The target was a bacterial GntR family transcriptional regulator: MWEFNNEKPVYVQIMDEIKARIISGAYQAGQRIPSVRELAEEARVNPNTMQKALYETERQGLIFSMRTSGKYITNDENIISELKSDTAKTESEIFINKMIKLGFTKDEILTIISDTVHNM

The starting design was an 88-residue minibinder: SEEAEDLAQEGDTEDQRAFRMQLRILRRFLRRAQAGEPSVEKVRKQVEFFRAFLGMARAAEDPTLVPQIERLRRLLKELEAVLARMEQ

The predicted pose of the binder on its target:
Amino acid sequence: MWEFNNEKPVYVQIMDEIKARIISGAYQAGQRIPSVRELAEEARVNPNTMQKALYETERQGLIFSMRTSGKYITNDENIISELKSDTAKTESEIFINKMIKLGFTKDEILTIISDTVHNM
Amino acid sequence: SEEAEDLAQEGDTEDQRAFRMQLRILRRFLRRAQAGEPSVEKVRKQVEFFRAFLGMARAAEDPTLVPQIERLRRLLKELEAVLARMEQ
């Protein structure tokens, strides 16, 4: 399901969702993805916005296009692995910085994370 | 060299760009597979992908891609040979 907020441009949020689908495996390496029009209809966004998002995602090497066949998730496992690693690092930094701003020490953050993971 | 020819070039069509990327990916993966690095499942999935990609590319009947299609076919045969040995 596509969900958008006002914190970022919509095309960036589209890119983030595509990346999330790649990381989670909802989009598999080498998989064909729906057309620009189909994705825009699904997400309820302007086709030009979807096209911009897909163009930028393609520039990053995460998807590629064949004129007669459509768009595909990269089958380059190095790019996918790097995406996973970079995303995990970014999300961790955001979380840790928020906790520090709330006044938690690094040791408290580690304890909280360990307890949370253990109780899942 | 074939490796140098697979780099992105100004004026490439969408399909030529995709082919250059796929040739670089396959060449790099083949080297890893020959060194025994990826699992048999990963090699099998790559073979399946490149077989489908090659079939789609041939169906397009684009004469500008003929050299790249032949290059990809040759590398794919090498990867298939690696897979065959892994599955013995």

The site comprised the target's strand residues Phe64, Ser65, Met66, Ser69 and Tyr72, nearby loops, and a polar stretch from Asn75 to Asn78. On binder helix 2, Gln22 lay against target Phe64 and hydrogen-bonded to target Asn75. On binder helix 3, Phe49, Phe53 and Met56 together covered target Phe64, Met66 and Tyr72.

All structures and binding calls here were computed, not measured. Mutations, and residues not marked as the target's, belong to the binder.

## Round 1

Note on Met21Leu/Lys42Arg/Phe49Leu/Met56Leu: predicted binding stayed about level, and the start remained the running best. Arg42 gained a salt bridge to target Glu77, while Leu49 lost target Phe64 and Leu56 kept only target Tyr72. Gains and losses may have cancelled.

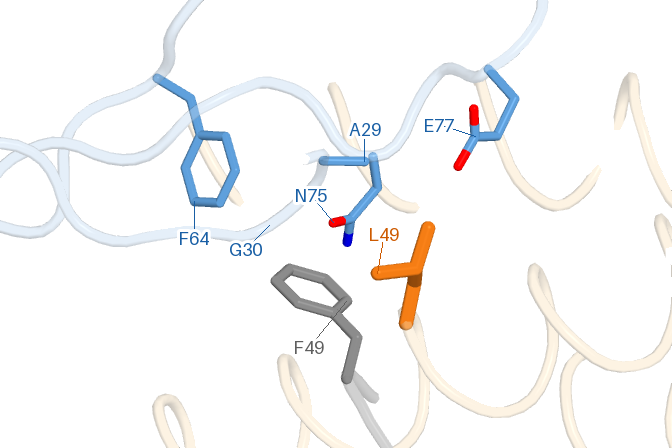
Phe49Leu near target Ala29, Phe64 and Asn75, with the old side chain gray, the new one orange and target residues blue. In every panel, a dashed line is a polar contact in that particular model; the discussion ignores those that don't recur across predictions.

## Round 2

Gln22Thr/Phe50Gln was evaluated for its effect on binding, and the prediction was strongly unfavorable. The binder could not be placed reliably. Threonine is probably too short to span target Phe64 and Asn75 as Gln22 had, though replacing Phe50, which only grazed target Asn75, may also have mattered.

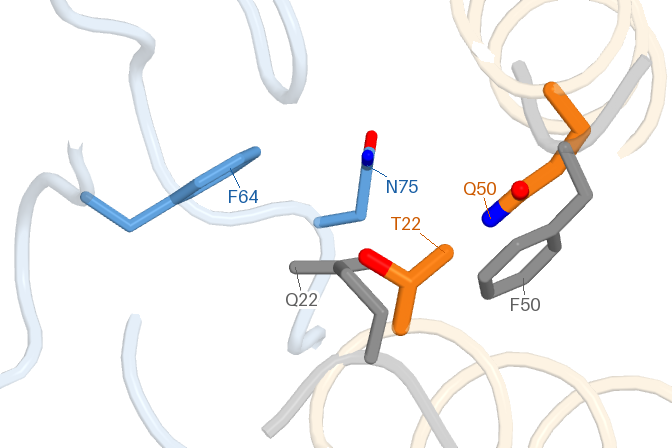
Gln22Thr/Phe50Gln with target Phe64 and Asn75.

## Round 3

Per the model, Ala18Ser/Gln22Met/Phe29Val/Gln46Met probably impaired recognition severely. No dependable complex emerged. Both glutamines had hydrogen-bonded to target Asn75, a role methionine cannot fill, but their loss could not be separated from the other changes.

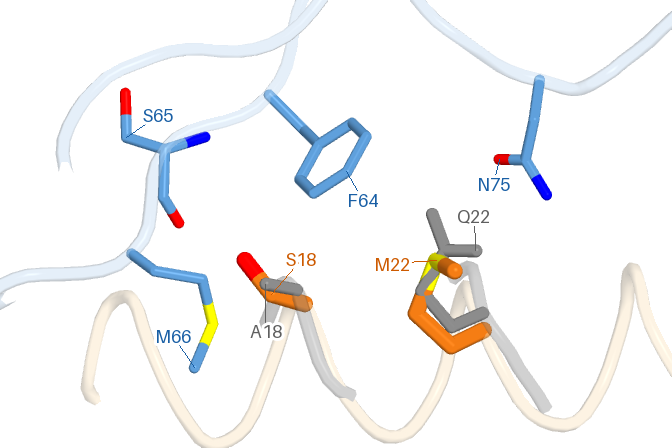
Ala18Ser/Gln22Met, laid onto the earlier design's pose, with target Phe64, Ser65 and Met66.

## Round 4

With Met21Gln/Phe49Arg applied, contact with the target was expected to strengthen, and this became the running best. Arg49 traded phenylalanine's packing against target Gly30 and Phe64 for contact with target Ala29 and a salt bridge to target Glu77, while staying against target Asn75. Its long, positively charged side chain plausibly suited this polar edge. Gln21 only brushed target Phe64, where methionine had packed.

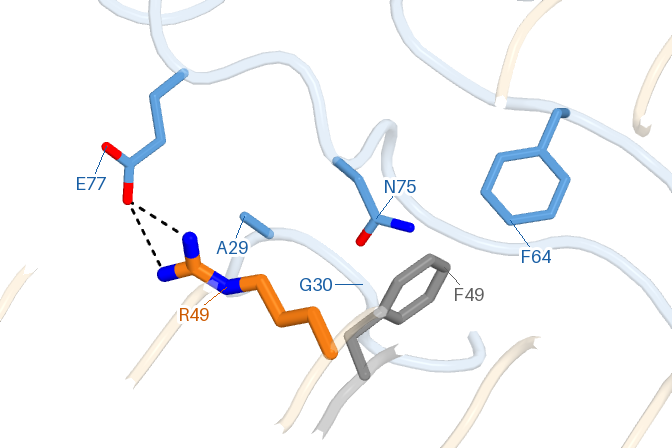
Phe49Arg among target Ala29, Gly30, Phe64, Asn75 and Glu77.

## Round 5

Note on Arg32Ser/Arg49Asn/Phe53Ile/Met56Glu: predicted binding fell steeply. The binder's placement was uncertain. Possible causes included losing the charge paired with target Glu77, removing the ring over target Phe64, and putting an acid beside nonpolar target Met66.

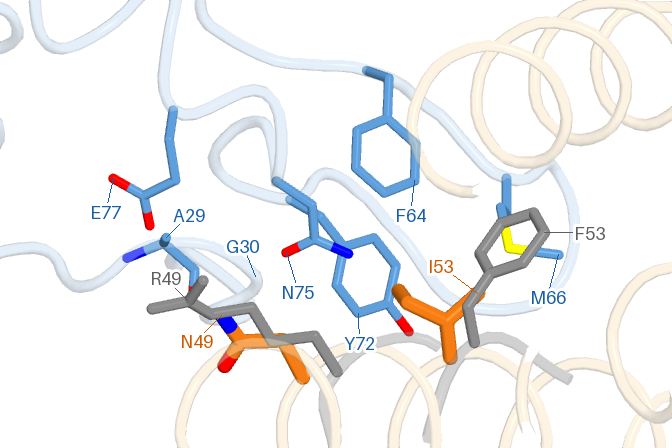
Arg49Asn/Phe53Ile near target Phe64, Met66, Asn75 and Glu77.

## Round 6

Arg31Lys/Arg49Phe/Ala52Val/Arg58Gln was evaluated, and the computed call was unfavorable. Phe49 recovered its original packing but gave up the salt bridge to target Glu77, and a new bridge there from Arg32 apparently did not compensate. Met56 also slipped off target Met66 and Ser69. The other mutated positions made no lasting target contact.

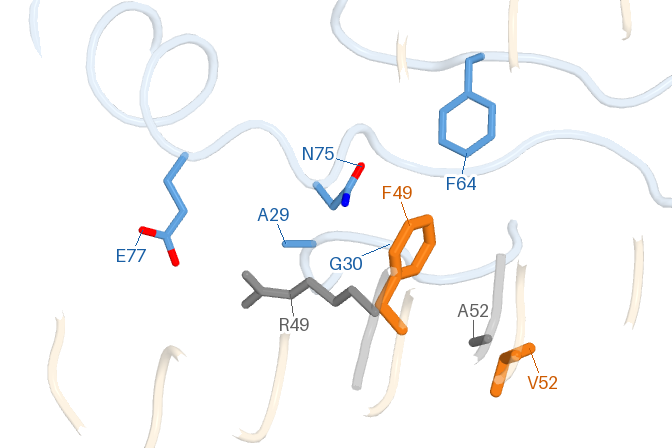
Arg49Phe/Ala52Val with target Gly30, Phe64, Asn75 and Glu77.

## Round 7

Per the model, Gln22Gly/Arg49Met/Met56Pro probably damaged recognition badly. No trustworthy pose resulted. The mutations removed the amide bonded to target Asn75 and the charge facing target Glu77, and glycine and proline may also have destabilized their helices.

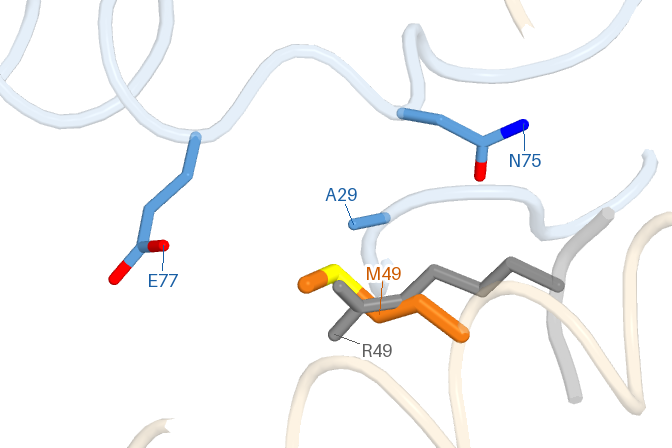
Arg49Met with target Ala29, Asn75 and Glu77.

## Round 8

With Thr13Trp/Ala18Ser/Arg28Lys/Arg32Tyr applied, binding was expected to weaken. Ser18 gained packing against target Phe64 and a hydrogen bond to the backbone of target Ser65. Positions 13, 28 and 32 lost faint contacts with target Arg67, Asp76 and Asn78, respectively. These changes did not clearly explain the decline.

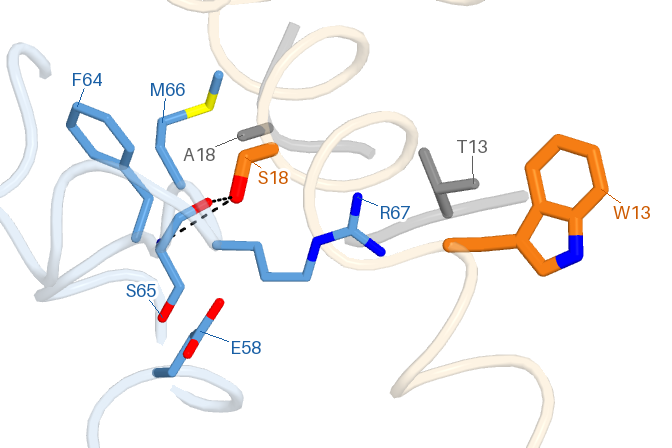
Ala18Ser/Thr13Trp near target Phe64, Ser65, Met66 and Arg67.

## Round 9

Note on Arg49His/Met56Val: modelled binding went down. His49 touched target Phe64 and hydrogen-bonded to target Asn75, but this shorter, mostly neutral residue left target Glu77 to pair with Arg32. Val56 scarcely reached target Met66, Ser69 and Tyr72. Lost reach at either position could have been responsible.

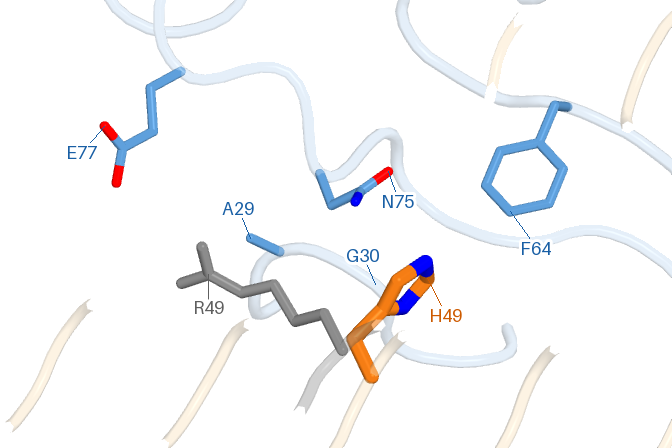
Arg49His with target Phe64, Asn75 and Glu77.

## Round 10

Glu14Asp/Arg49Gln/Met56Val/Ala57Val was evaluated, and the prediction was very unfavorable. Asp14 lost hold of target Ser65, Gln49 exchanged the salt bridge for a hydrogen bond to target Gln28, and Val56 retained only target Tyr72. Shortening these side chains together probably thinned the interface.

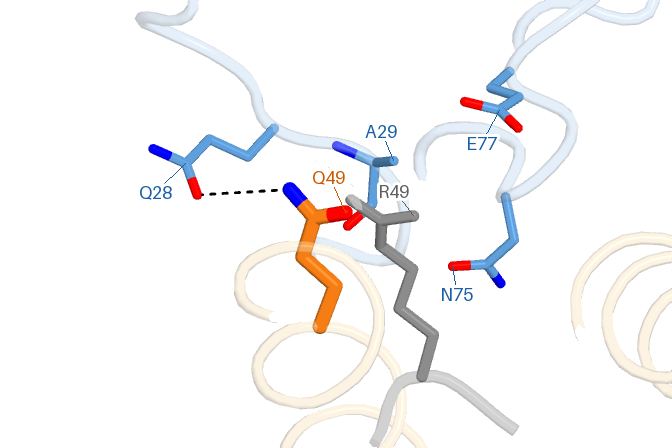
Arg49Gln with target Gln28, Ala29, Asn75 and Glu77.

## Round 11

Per the model, Glu14Ile/Thr64Ser/Arg73Gln probably enhanced recognition, and it became the running best. Glu14 had hydrogen-bonded to target Ser65 but sat near the like charge of target Glu58. Ile14 instead rested against target Ser65 and Met66, plausibly replacing repulsion with nonpolar packing. The helix 4 mutations lay off the interface, though an indirect contribution remained possible.

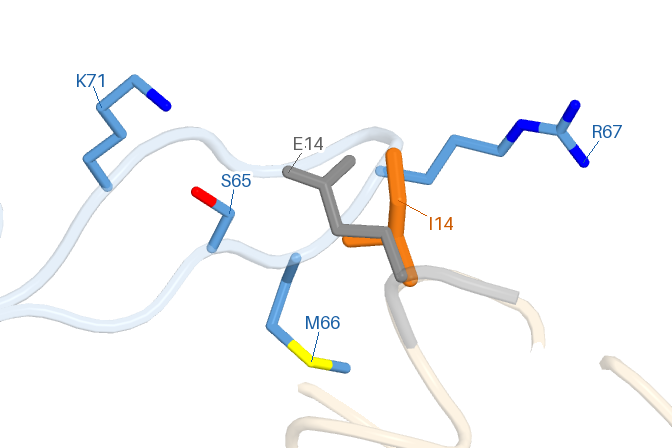
Glu14Ile with target Ser65, Met66, Arg67 and Lys71.

## Round 12

With Leu7Glu/Phe53Leu applied, binding was expected to weaken sharply. Phe53 had spanned target Phe64 and Met66, whereas leucine reached only the former. Position 7 had no stable target contact in either form, so the missing ring was the likelier cause.

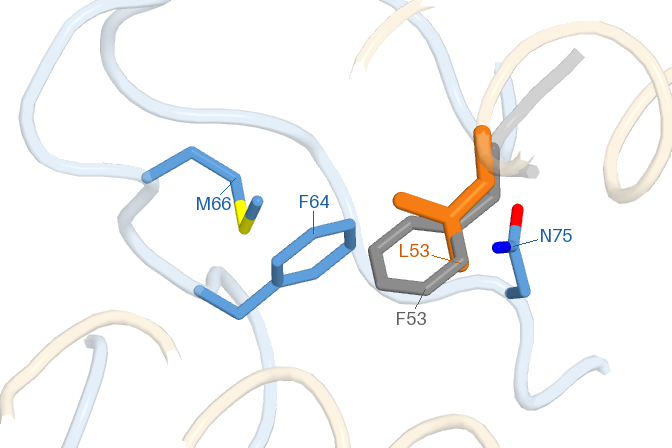
Phe53Leu with target Phe64, Met66 and Asn75.

## Round 13

Note on Gln22Tyr/Ile25Leu/Arg28Lys/Arg32Ser: predicted binding dropped far below the running best. The complex was too uncertain to read. Bulky tyrosine may not have fitted where Gln22 met target Phe64 and Asn75, although its helix 2 neighbors changed too.

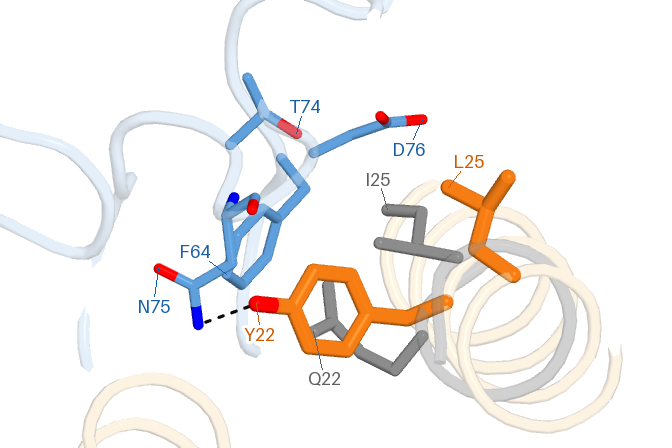
Gln22Tyr/Ile25Leu with target Phe64, Thr74, Asn75 and Asp76.

## Round 14

Ile25Tyr/Arg32Asn was evaluated, and the computed call was strongly unfavorable. Tyr25 kept isoleucine's contacts with target Asn75 and Asp76, while Asn32 lost a glancing touch on target Asn78. Gln22 came away from target Phe64, and Phe50 from target Asn75, suggesting that the larger ring disturbed nearby packing.

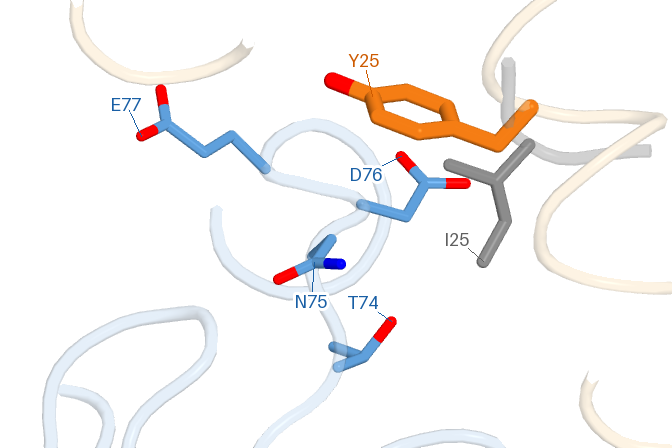
Ile25Tyr with target Thr74, Asn75, Asp76 and Glu77.

## Round 15

Per the model, Ile14Glu/Arg32Lys/Arg49Phe probably impaired recognition. The reversions returned a negative charge to the vicinity of target Glu58 and removed the salt bridge to target Glu77. New hydrogen bonds, from Lys32 to target Asn78 and Gln46 to target Asn75, seemed insufficient to offset this.

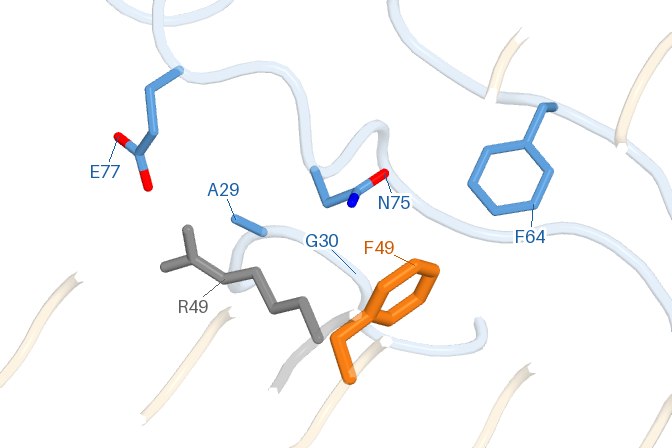
Arg49Phe among target Ala29, Gly30, Phe64, Asn75 and Glu77.

## Round 16

With Ile14Ser/Gln46Trp/Arg49Tyr/Phe53Pro applied, binding was expected to weaken greatly. No reliable arrangement was found. Every replaced residue had engaged the target, including Gln46 at the backbone of target Asn75, and proline probably distorted helix 3 as well.

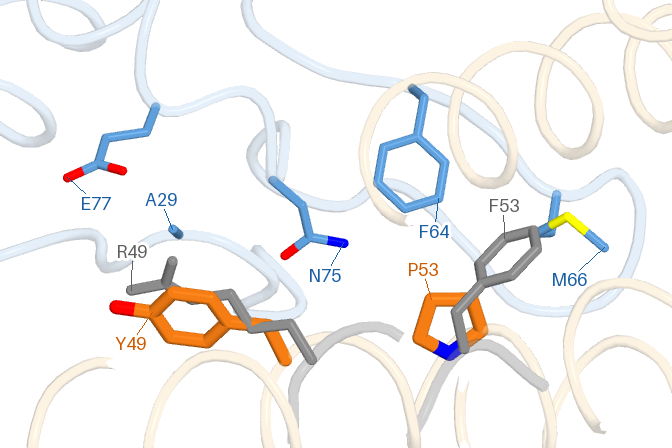
Arg49Tyr/Phe53Pro near target Phe64, Met66, Asn75 and Glu77.

## Round 17

Note on Ala4Glu/Glu5Ala/Phe19Val/Gly55Ala: predicted binding went up, giving a new running best. None of these positions touched the target consistently before or after, so contacts did not explain the gain. Alanine favors helices more than glycine does and might have steadied helix 3, but this was not tested alone.

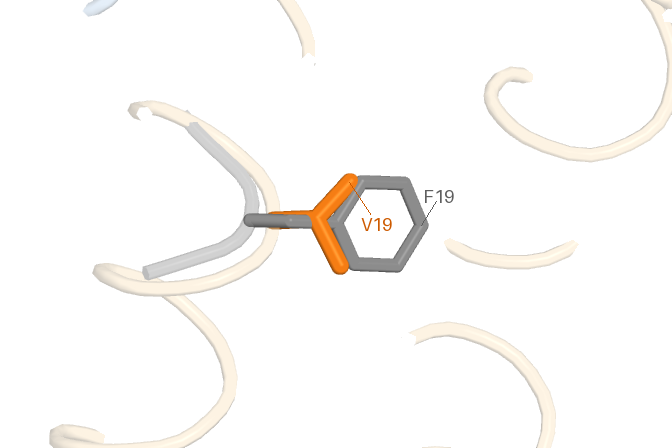
Phe19Val, with no target residue close enough to be drawn.

## The resulting design

The round 17 design was the best overall, with far better predicted binding than the start. It carried Met21Gln/Phe49Arg, Glu14Ile/Thr64Ser/Arg73Gln and Ala4Glu/Glu5Ala/Phe19Val/Gly55Ala.

Its sequence was: SEEEADLAQEGDTIDQRAVRQQLRILRRFLRRAQAGEPSVEKVRKQVERFRAFLAMARAAEDPSLVPQIERLQRLLKELEAVLARMEQ

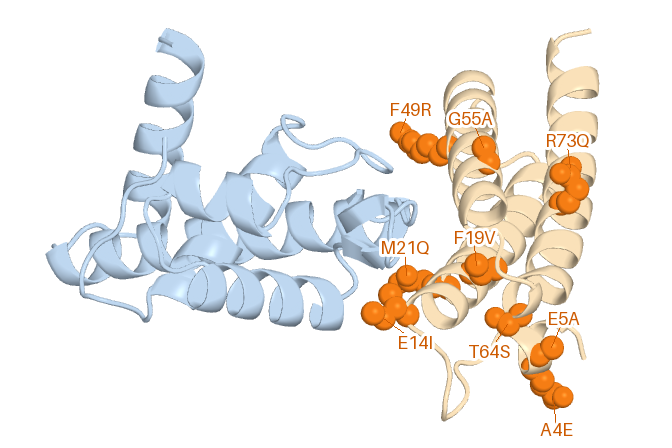
The whole final complex, with the target pale blue, the binder pale orange and side chains that differ from the start as orange spheres.

## What this target wants

The predictions favored nonpolar cover over the target's strands: an aromatic Phe53 across target Phe64 and Met66, a long, flexible Met56 reaching target Met66, Ser69 and Tyr72, and an uncharged Ile14 against target Ser65. Leucine at 56 was tolerated in one combination. Nearby, Asp15 hydrogen-bonded to the backbone of target Arg67.

Along the polar stretch, they favored the amides of Gln22 and Gln46 bonding to target Asn75, a compact Ile25 beside it, and Arg28 paired with target Asp76. Position 49 did best as arginine, which in the final model both hydrogen-bonded to the backbone of target Ala29 and paired with target Glu77. Variants that bridged to that glutamate from position 32 or 42 instead showed no gain.

The predictions disfavored designs that replaced Gln22, Gln46, Arg49 or Phe53, or that carried an acid at 14, tyrosine at 25, valine at 56 or proline in helix 3. Because mutations always came in groups, each preference for a single position remained an inference.